Mutating a minibinder against a Planctomycetia DinB superfamily protein

The target is a DinB superfamily protein from Planctomycetia.

Target sequence: MSQRLRDALDSLRFARAYSLPLIDSFAPDEWFTMPPGGVTHLAWQVGHLAMAQYRMCIERVRGVRPEDAELIAPDVLALFVRESVPDPDPGRYPNPAELRAVLDRVNERVLADLADWPDADLDGPPAMTSHKYAKTKLECVRWCAAHEMLHAGQIGLLRRMLGRPALW

Starting binder sequence: MSEEFRKKVTEILKDMGFNDEEIDFFLEQFEEGLDDFDDFNQKLINSPELLREFIEQIAPFFLFLYNQ

Co-folded model of the target and the binder:
Amino acid sequence: MSQRLRDALDSLRFARAYSLPLIDSFAPDEWFTMPPGGVTHLAWQVGHLAMAQYRMCIERVRGVRPEDAELIAPDVLALFVRESVPDPDPGRYPNPAELRAVLDRVNERVLADLADWPDADLDGPPAMTSHKYAKTKLECVRWCAAHEMLHAGQIGLLRRMLGRPALW
Amino acid sequence: MSEEFRKKVTEILKDMGFNDEEIDFFLEQFEEGLDDFDDFNQKLINSPELLREFIEQIAPFFLFLYNQ
Repeated sequence: MSQRLRDALDSLRFARAYSLPLIDSFAPDEWFTMPPGGVTHLAWQVGHLAMAQYRMCIERVRGVRPEDAELIAPDVLALFVRESVPDPDPGRYPNPAELRAVLDRVNERVLADLADWPDADLDGPPAMTSHKYAKTKLECVRWCAAHEMLHAGQIGLLRRMLGRPALW
Repeated sequence: MSEEFRKKVTEILKDMGFNDEEIDFFLEQFEEGLDDFDDFNQKLINSPELLREFIEQIAPFFLFLYNQ
């Protein structure tokens, strides 16, 4: 494993280590609670992180495969795309335990698959879909960590808006 | 990203000691990563304390990315 790939994977681990305490601070019955005038809830945030990691670290690295449905089902992925609007109805979504399992499963697959990924291939363009700023596969992986940190900040803010103190 | 929000984020990053190139990098990553800034970020605009807390928590990670 090259140093640059090791650094990118360490960034993914750092972002996840930052986001998980925030996520785990919510009781299961709070996962669908929106603050007054709010536009998001924890369940959407968790599903969105899983969707984004799949797209940035799997789809854009090696492309879509049929077996990926076992990792994140297409109908689940569709609930959490950037264009989706969080729905306060829990019946629209997998339950919190299922969402957490998807989040963990995608992360475990990414870390396992990239651990031995050929370094020279990382300089290649993203598979499938181009990205405005991430011009290589390696940059897509780095972007995924940055994206998770942005959402970790939003989860922290959501927690504060629901009347909870900062964890820090 | 609205001009008002961009200015407020820039001021916070300058107070943290970021130079112009680092600020431009942060704003590019931030805009790309959160395409729907207006819906969520309006609450941040109306709370200078929450906005500062949000930026201070995440900005050092983006500086790390800039230097790789």

All structures and binding effects here are predictions from computer models, not measurements.

1. If F30Y+D35S+K43E+F61L is tested, it should come out behind the template, here the starting binder. Binder Phe61 originally lies against target Ser11, Phe14, Ala145, Ala146 and Met149, while Phe30 meets target Leu150, Asp35 meets Arg82, and Lys43 hydrogen-bonds to the Gly37 backbone. The mutant cannot be placed reliably. Leucine may fit the largely nonpolar site at 61 less well, but any of the mutations could be responsible.

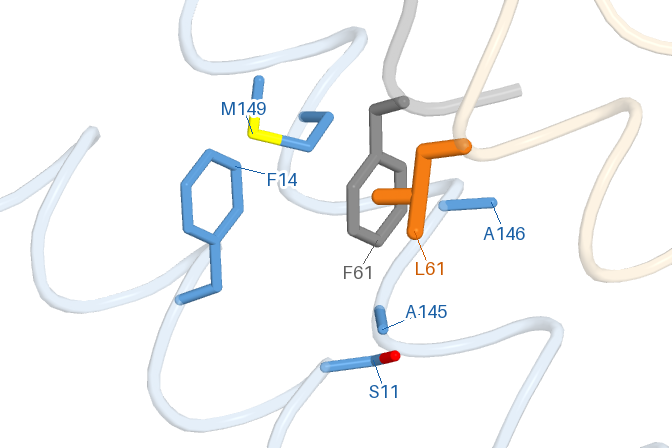
F61L near target Ser11, Phe14, Ala145, Ala146 and Met149, with the old side chain gray, the new one orange and target residues blue. These views use one predicted model apiece and draw its polar contacts as dashes; some don't hold up in repeat predictions, and the text doesn't count them.

2. The predicted effect of I58N on binding is negative. Binder Ile58 rests on target Met149, and with asparagine the binding arrangement becomes uncertain. A polar amide is probably a poor partner for the nonpolar methionine.

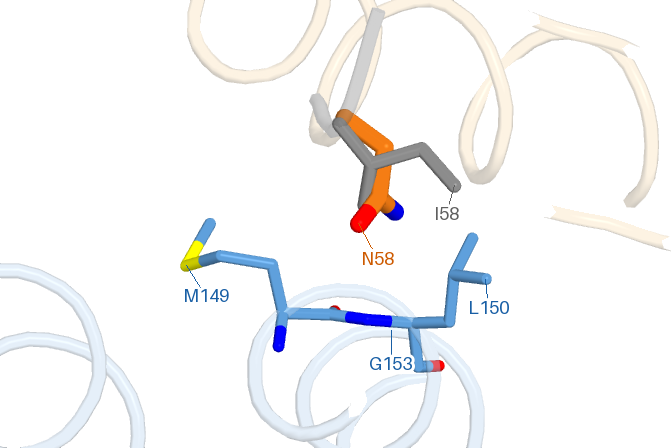
I58N beside target Met149, Leu150 and Gly153.

3. Introducing D35Y+F61V lowers the predicted affinity, and no dependable complex emerges. Binder residue 35 loses its negative charge beside target Arg82, and valine is probably too short to span the surface that Phe61 covers. The two effects cannot be separated.

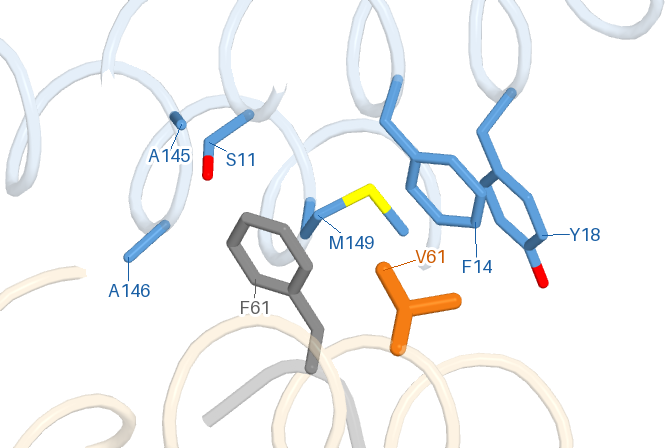
F61V among target Ser11, Phe14, Tyr18, Ala145, Ala146 and Met149.

4. Adding F54S+F62V+F64L+Q68D should make binding weaker. In the template, Phe54 covers target Gly153 and Gln154, Phe62 covers Ala146 and Leu150, Phe64 grazes Ser11, and Gln68 hydrogen-bonds to Arg142. The mutant's position is unresolved, plausibly because shrinking these aromatic residues removes too much nonpolar surface.

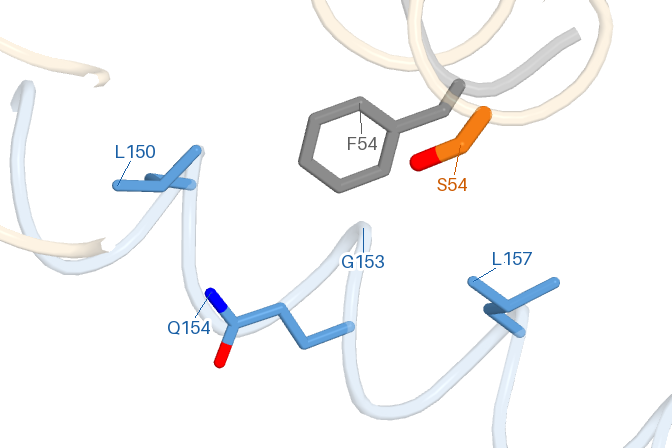
F54S near target Leu150, Gly153, Gln154 and Leu157.

5. If Q57Y is tested, it should come out about level with the template. Binder Gln57 gives up a hydrogen bond to target Tyr18, and the new ring lies against Tyr18, Ala152, Gly153 and Trp168. The added packing may simply offset the lost bond. The template is unchanged.

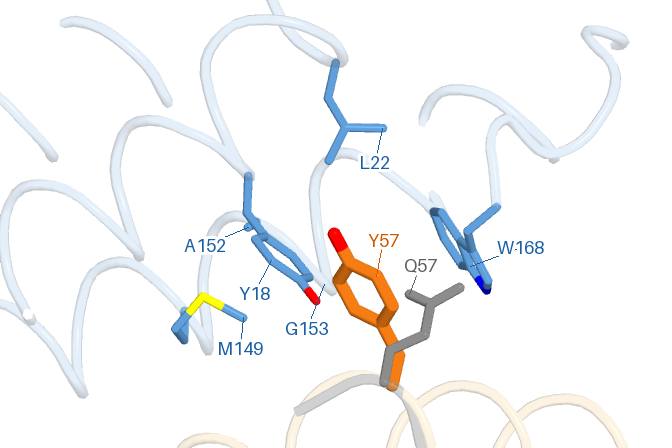
Q57Y with target Tyr18, Leu22, Met149, Ala152, Gly153 and Trp168.

6. The computed effect of E28Y+L50K on binding is roughly neutral. Binder Tyr28 touches target Tyr133 as glutamate did, while Lys50 only brushes Leu157 and Met161, where leucine sat against Leu157. Binder Lys43 and Gln68 lose their hydrogen bonds, though Gln68 reaches target Asp7. Neither mutation is kept.

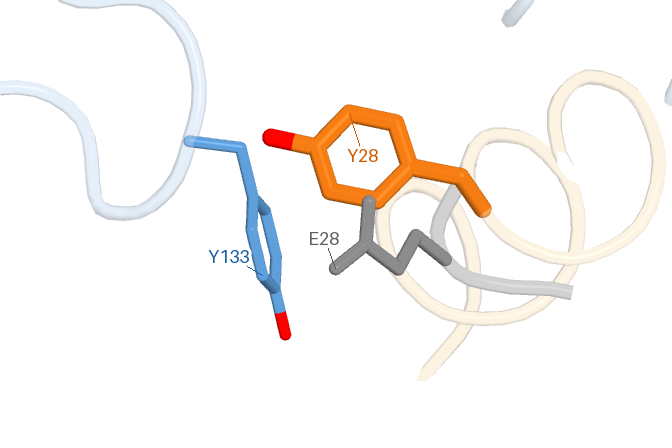
E28Y next to target Tyr133.

7. Introducing E32Q+K43R raises the predicted affinity, and the pair enters the template. Binder Gln32 retains the contacts with target Tyr133 and Trp143 without the charge. Arg43 still meets target Met161 and now hydrogen-bonds to the backbone of Pro36 as well as Gly37, as suits a guanidinium group with several donors. Binder Gln68 also gains a bond to the target Asp7 backbone. Neither mutation can be credited alone.

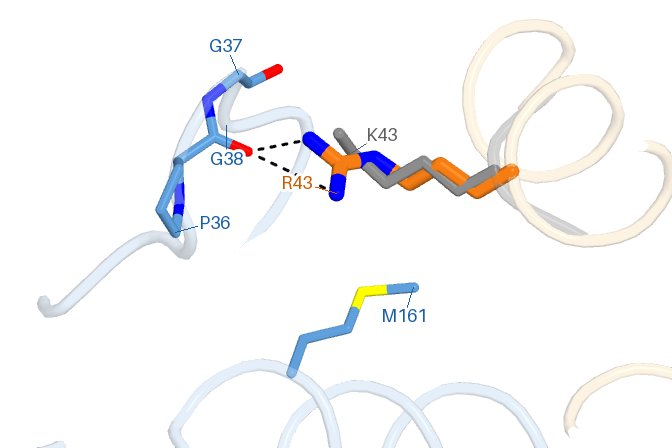
K43R with target Pro36, Gly37, Gly38 and Met161.

8. Adding F54Y should make binding tighter, and it is carried forward. The binder's ring stays against target Gly153, Gln154 and Leu157, while the new hydroxyl hydrogen-bonds to the Leu150 backbone. Gaining a polar anchor without giving up the ring's packing probably explains the improvement, even though binder Phe30 loses touch with Leu150.

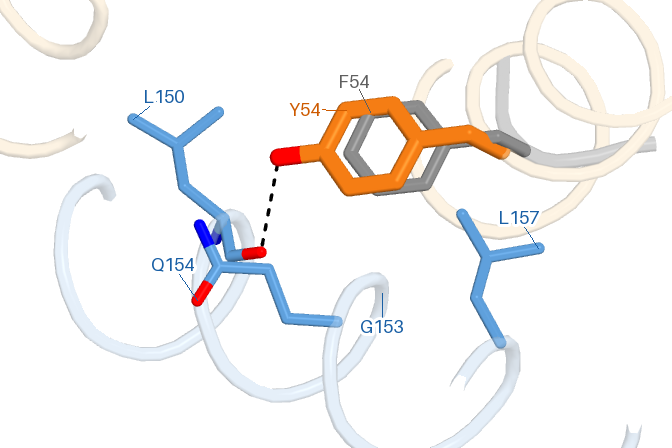
F54Y against target Leu150, Gly153, Gln154 and Leu157.

9. If G33N+L50K+I58V+Q68H is tested, it should come out ahead of the template, which it replaces. Binder Gly33 scarcely reaches the target, whereas Asn33 lies against Trp143, His147 and Leu150. Binder Lys50 moves from target Leu157 to Met161, Val58 preserves the nonpolar contact with Met149, and His68 stays beside Asp7 and bonds to Arg142 through its backbone. Filling the space at 33 is a plausible source of the gain, but it is not isolated.

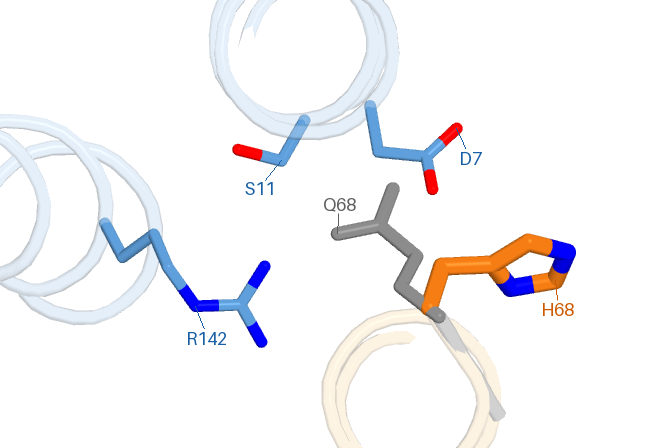
Q68H near target Asp7, Ser11 and Arg142.

10. The predicted effect of N33V+F37Y+E53Y+V58R on binding is strongly negative, and the binder finds no clear placement. Removing binder Glu53 eliminates a salt bridge to target Arg160, and Arg58 brings a charge to the Met149 contact, echoing the polar substitution of step 2. Binder Val33 and Tyr37 also alter the side chains around target Leu150, so the blame cannot be assigned.

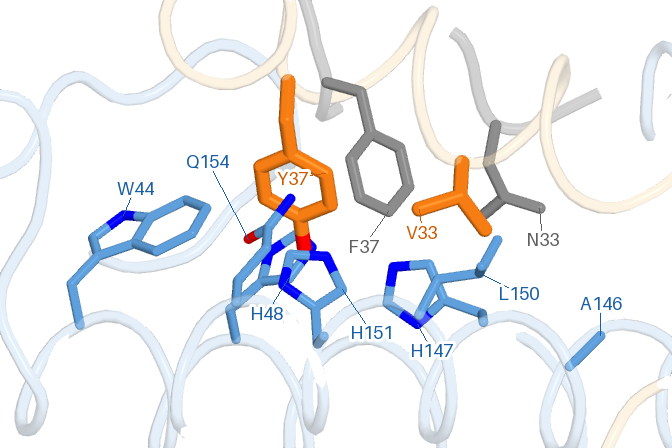
F37Y and N33V, superimposed on the template's pose, near target His147, Leu150, His151 and Gln154.

11. Introducing K50A+Y54L+F61Y+L65F sharply lowers the predicted affinity and leaves the complex ill defined. Binder Leu54 cannot make the tyrosine's hydrogen bond, and Ala50 has little reach toward target Met161. Tyr61 brings a hydroxyl to the mostly nonpolar surface around target Phe14, and Phe65 adds bulk beside Arg142. Any of these might contribute.

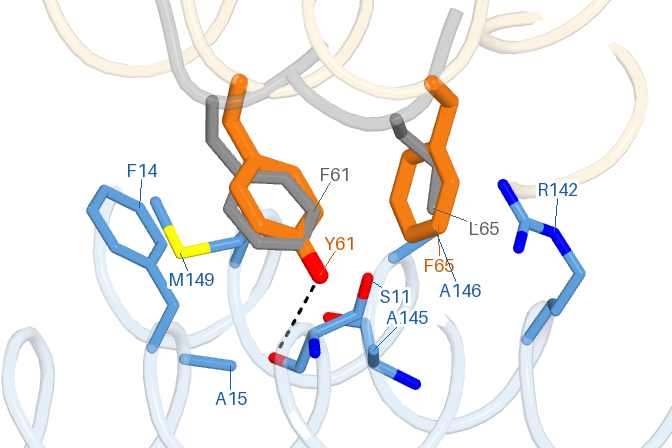
F61Y and L65F with target Ser11, Phe14, Ala15, Arg142, Ala145, Ala146 and Met149.

12. Adding Q32Y+F61W should make binding much weaker. Binder Tyr32 keeps the contacts with target Tyr133 and Trp143. Trp61 still touches target Phe14 and Met149, but trades Ser11, Ala15 and Ala145 for Tyr18. Binder Leu65 and His68 also lose their packing against target Arg142 and Asp7, respectively. The larger indole seems to displace the end of the helix, although Tyr32 may share responsibility.

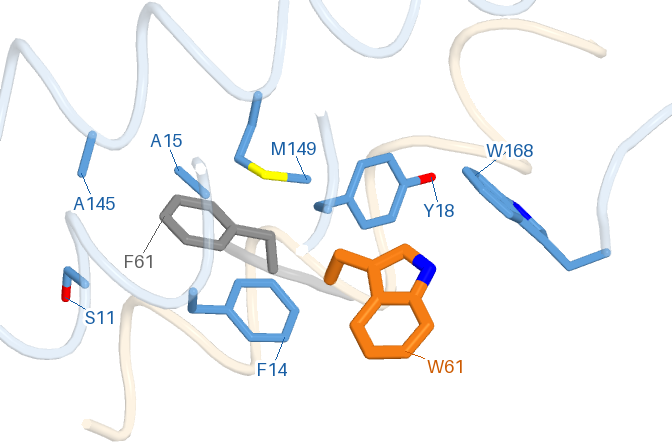
F61W among target Ser11, Phe14, Ala15, Tyr18, Ala145, Met149 and Trp168.

13. If Q29R+E53D+F62Y+L65M is tested, it should come out far behind the template. Binder Tyr62 gains a hydrogen bond to the target Ala146 backbone, but both it and Val58 lose Met149. The shorter Asp53 keeps the salt bridge to target Arg160 without glutamate's packing on Leu157 and Arg160. Binder Met65 shifts its packing from Arg142 to Ala146, and Arg29 makes no lasting contact. Unlike step 8, the new hydrogen bond comes with lost packing, which may outweigh it.

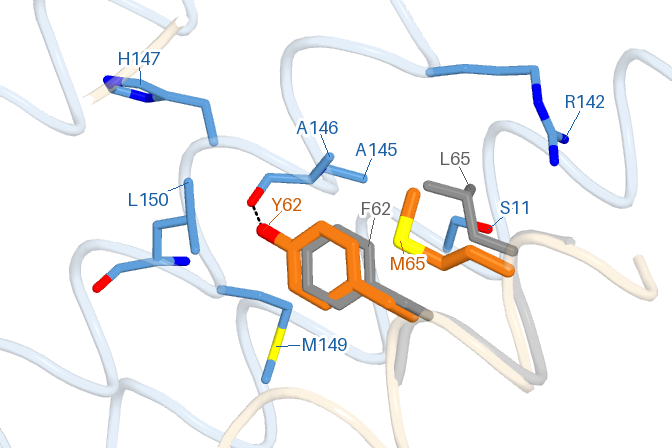
F62Y and L65M near target Arg142, Ala146, Met149 and Leu150.

14. The modelled effect of F37A+F40E+Y54E+H68F on binding is strongly negative, with no trustworthy structure for the complex. Binder Phe37, Phe40 and Tyr54 surround target Gln154, and Phe40 also covers Val39 and Thr40. Replacing these rings with alanine and glutamates probably dismantles that cluster, obscuring any effect of binder Phe68 near target Asp7.

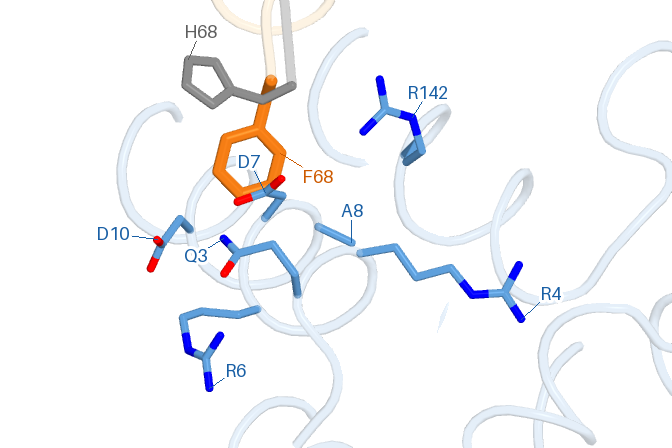
H68F, overlaid on the template's pose, near target Asp7, Asp10 and Arg142.

15. Introducing F5L+R43L+Q57S+F64W raises the predicted affinity, and all four join the template. Binder Trp64 lies along target Asp7, Asp10 and Ser11, where phenylalanine met Asp10, Ser11 and Phe14. Binder Arg43, which by now only rests on target Val39, becomes a leucine against Met161, a good nonpolar match. Ser57 bonds through its backbone to target Tyr18, which Gln57 had come to touch only lightly. Binder residue 5 has no stable target contact in either form. The individual contributions are unknown.

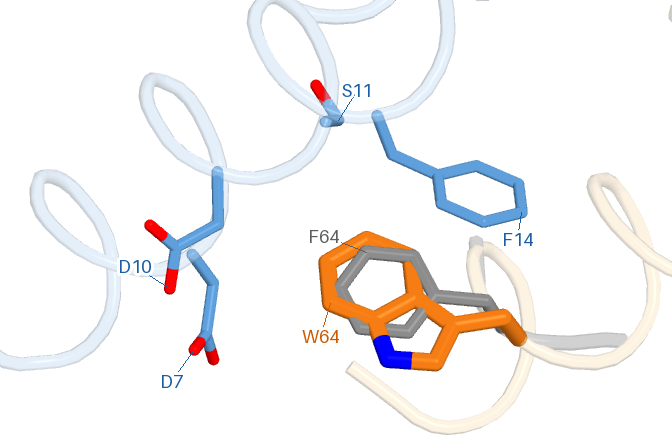
F64W along target Asp7, Asp10, Ser11 and Phe14.

16. Adding Q32L+D35Y+D39Y+Y54K should make binding much weaker, and the mutant's orientation is uncertain. Binder Leu32 cannot keep the hydrogen bond that Gln32 now makes to target Trp143, and Lys54 puts a flexible, charged chain where a ring covered Leu150 and Gly153. The new tyrosines add bulk near target Arg82 and Val39. Losing Tyr54 is a likely cause, though not a proven one.

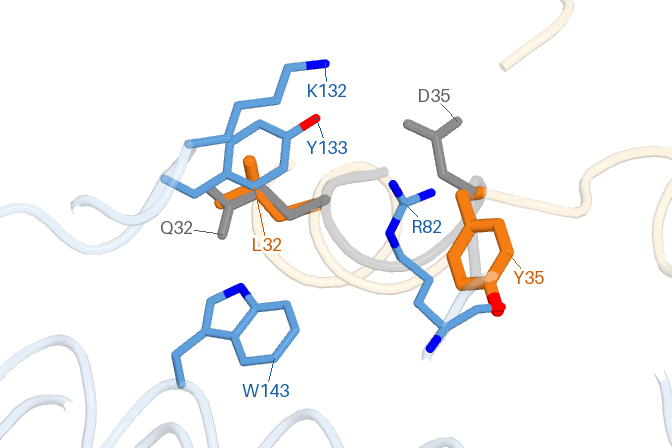
Q32L and D35Y, placed on the template's pose, with target Arg82, Lys132, Tyr133 and Trp143.

17. If D36E is tested, it should come out about level with the template. Binder Asp36 hydrogen-bonds to target His48 and His147 and touches Arg82. The longer glutamate keeps these and also reaches His151, but the extra bond brings no evident predicted benefit, so aspartate stays.

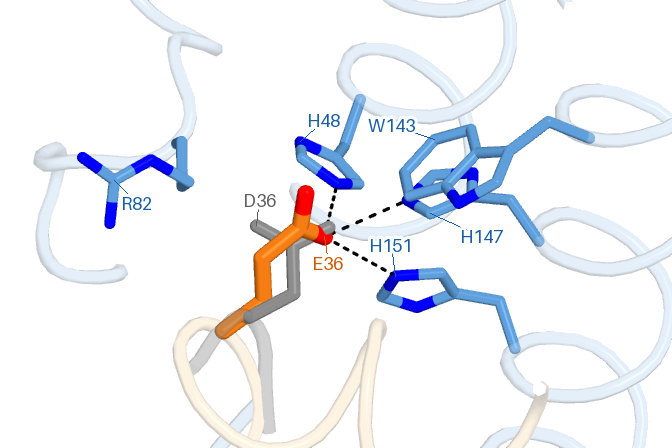
D36E with target His48, Arg82, Trp143, His147 and His151.

The best design is the template from step 15, predicted to bind far better than the starting binder. It carries E32Q+K43R, F54Y, G33N+L50K+I58V+Q68H and F5L+R43L+Q57S+F64W, with leucine superseding arginine at 43.

Final sequence: MSEELRKKVTEILKDMGFNDEEIDFFLEQFEQNLDDFDDFNQLLINSPEKLREYIESVAPFFLWLYNH

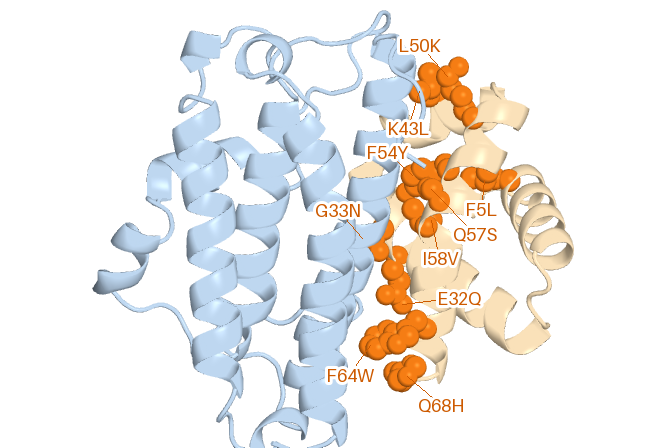
The final complex, with the target pale blue, the binder pale orange and side chains that differ from the start as orange spheres.

The predictions favor a binder whose second and third helices cover the target's surface from Phe14 through Met149 and Leu150 to Leu157. Binder position 54 favors tyrosine, which combines packing with a backbone hydrogen bond, and 58 favors a branched nonpolar residue over a polar one. Phenylalanine is best retained at 37, 40, 61 and 62, although replacements there are only tested in combination. At 61, smaller and larger side chains alike appear only in losing designs.

Around this core, the predictions favor an acidic residue at binder 36 facing the target's histidines, glutamate at 53 facing Arg160, and amides at 32 and 33 near Trp143. Leu43 and Trp64 belong to a favorable combination, and positions 28, 50 and 57 appear tolerant. The changes to avoid are stripping out the central aromatic rings, putting charges into nonpolar contacts, and gaining a hydrogen bond at the expense of core packing.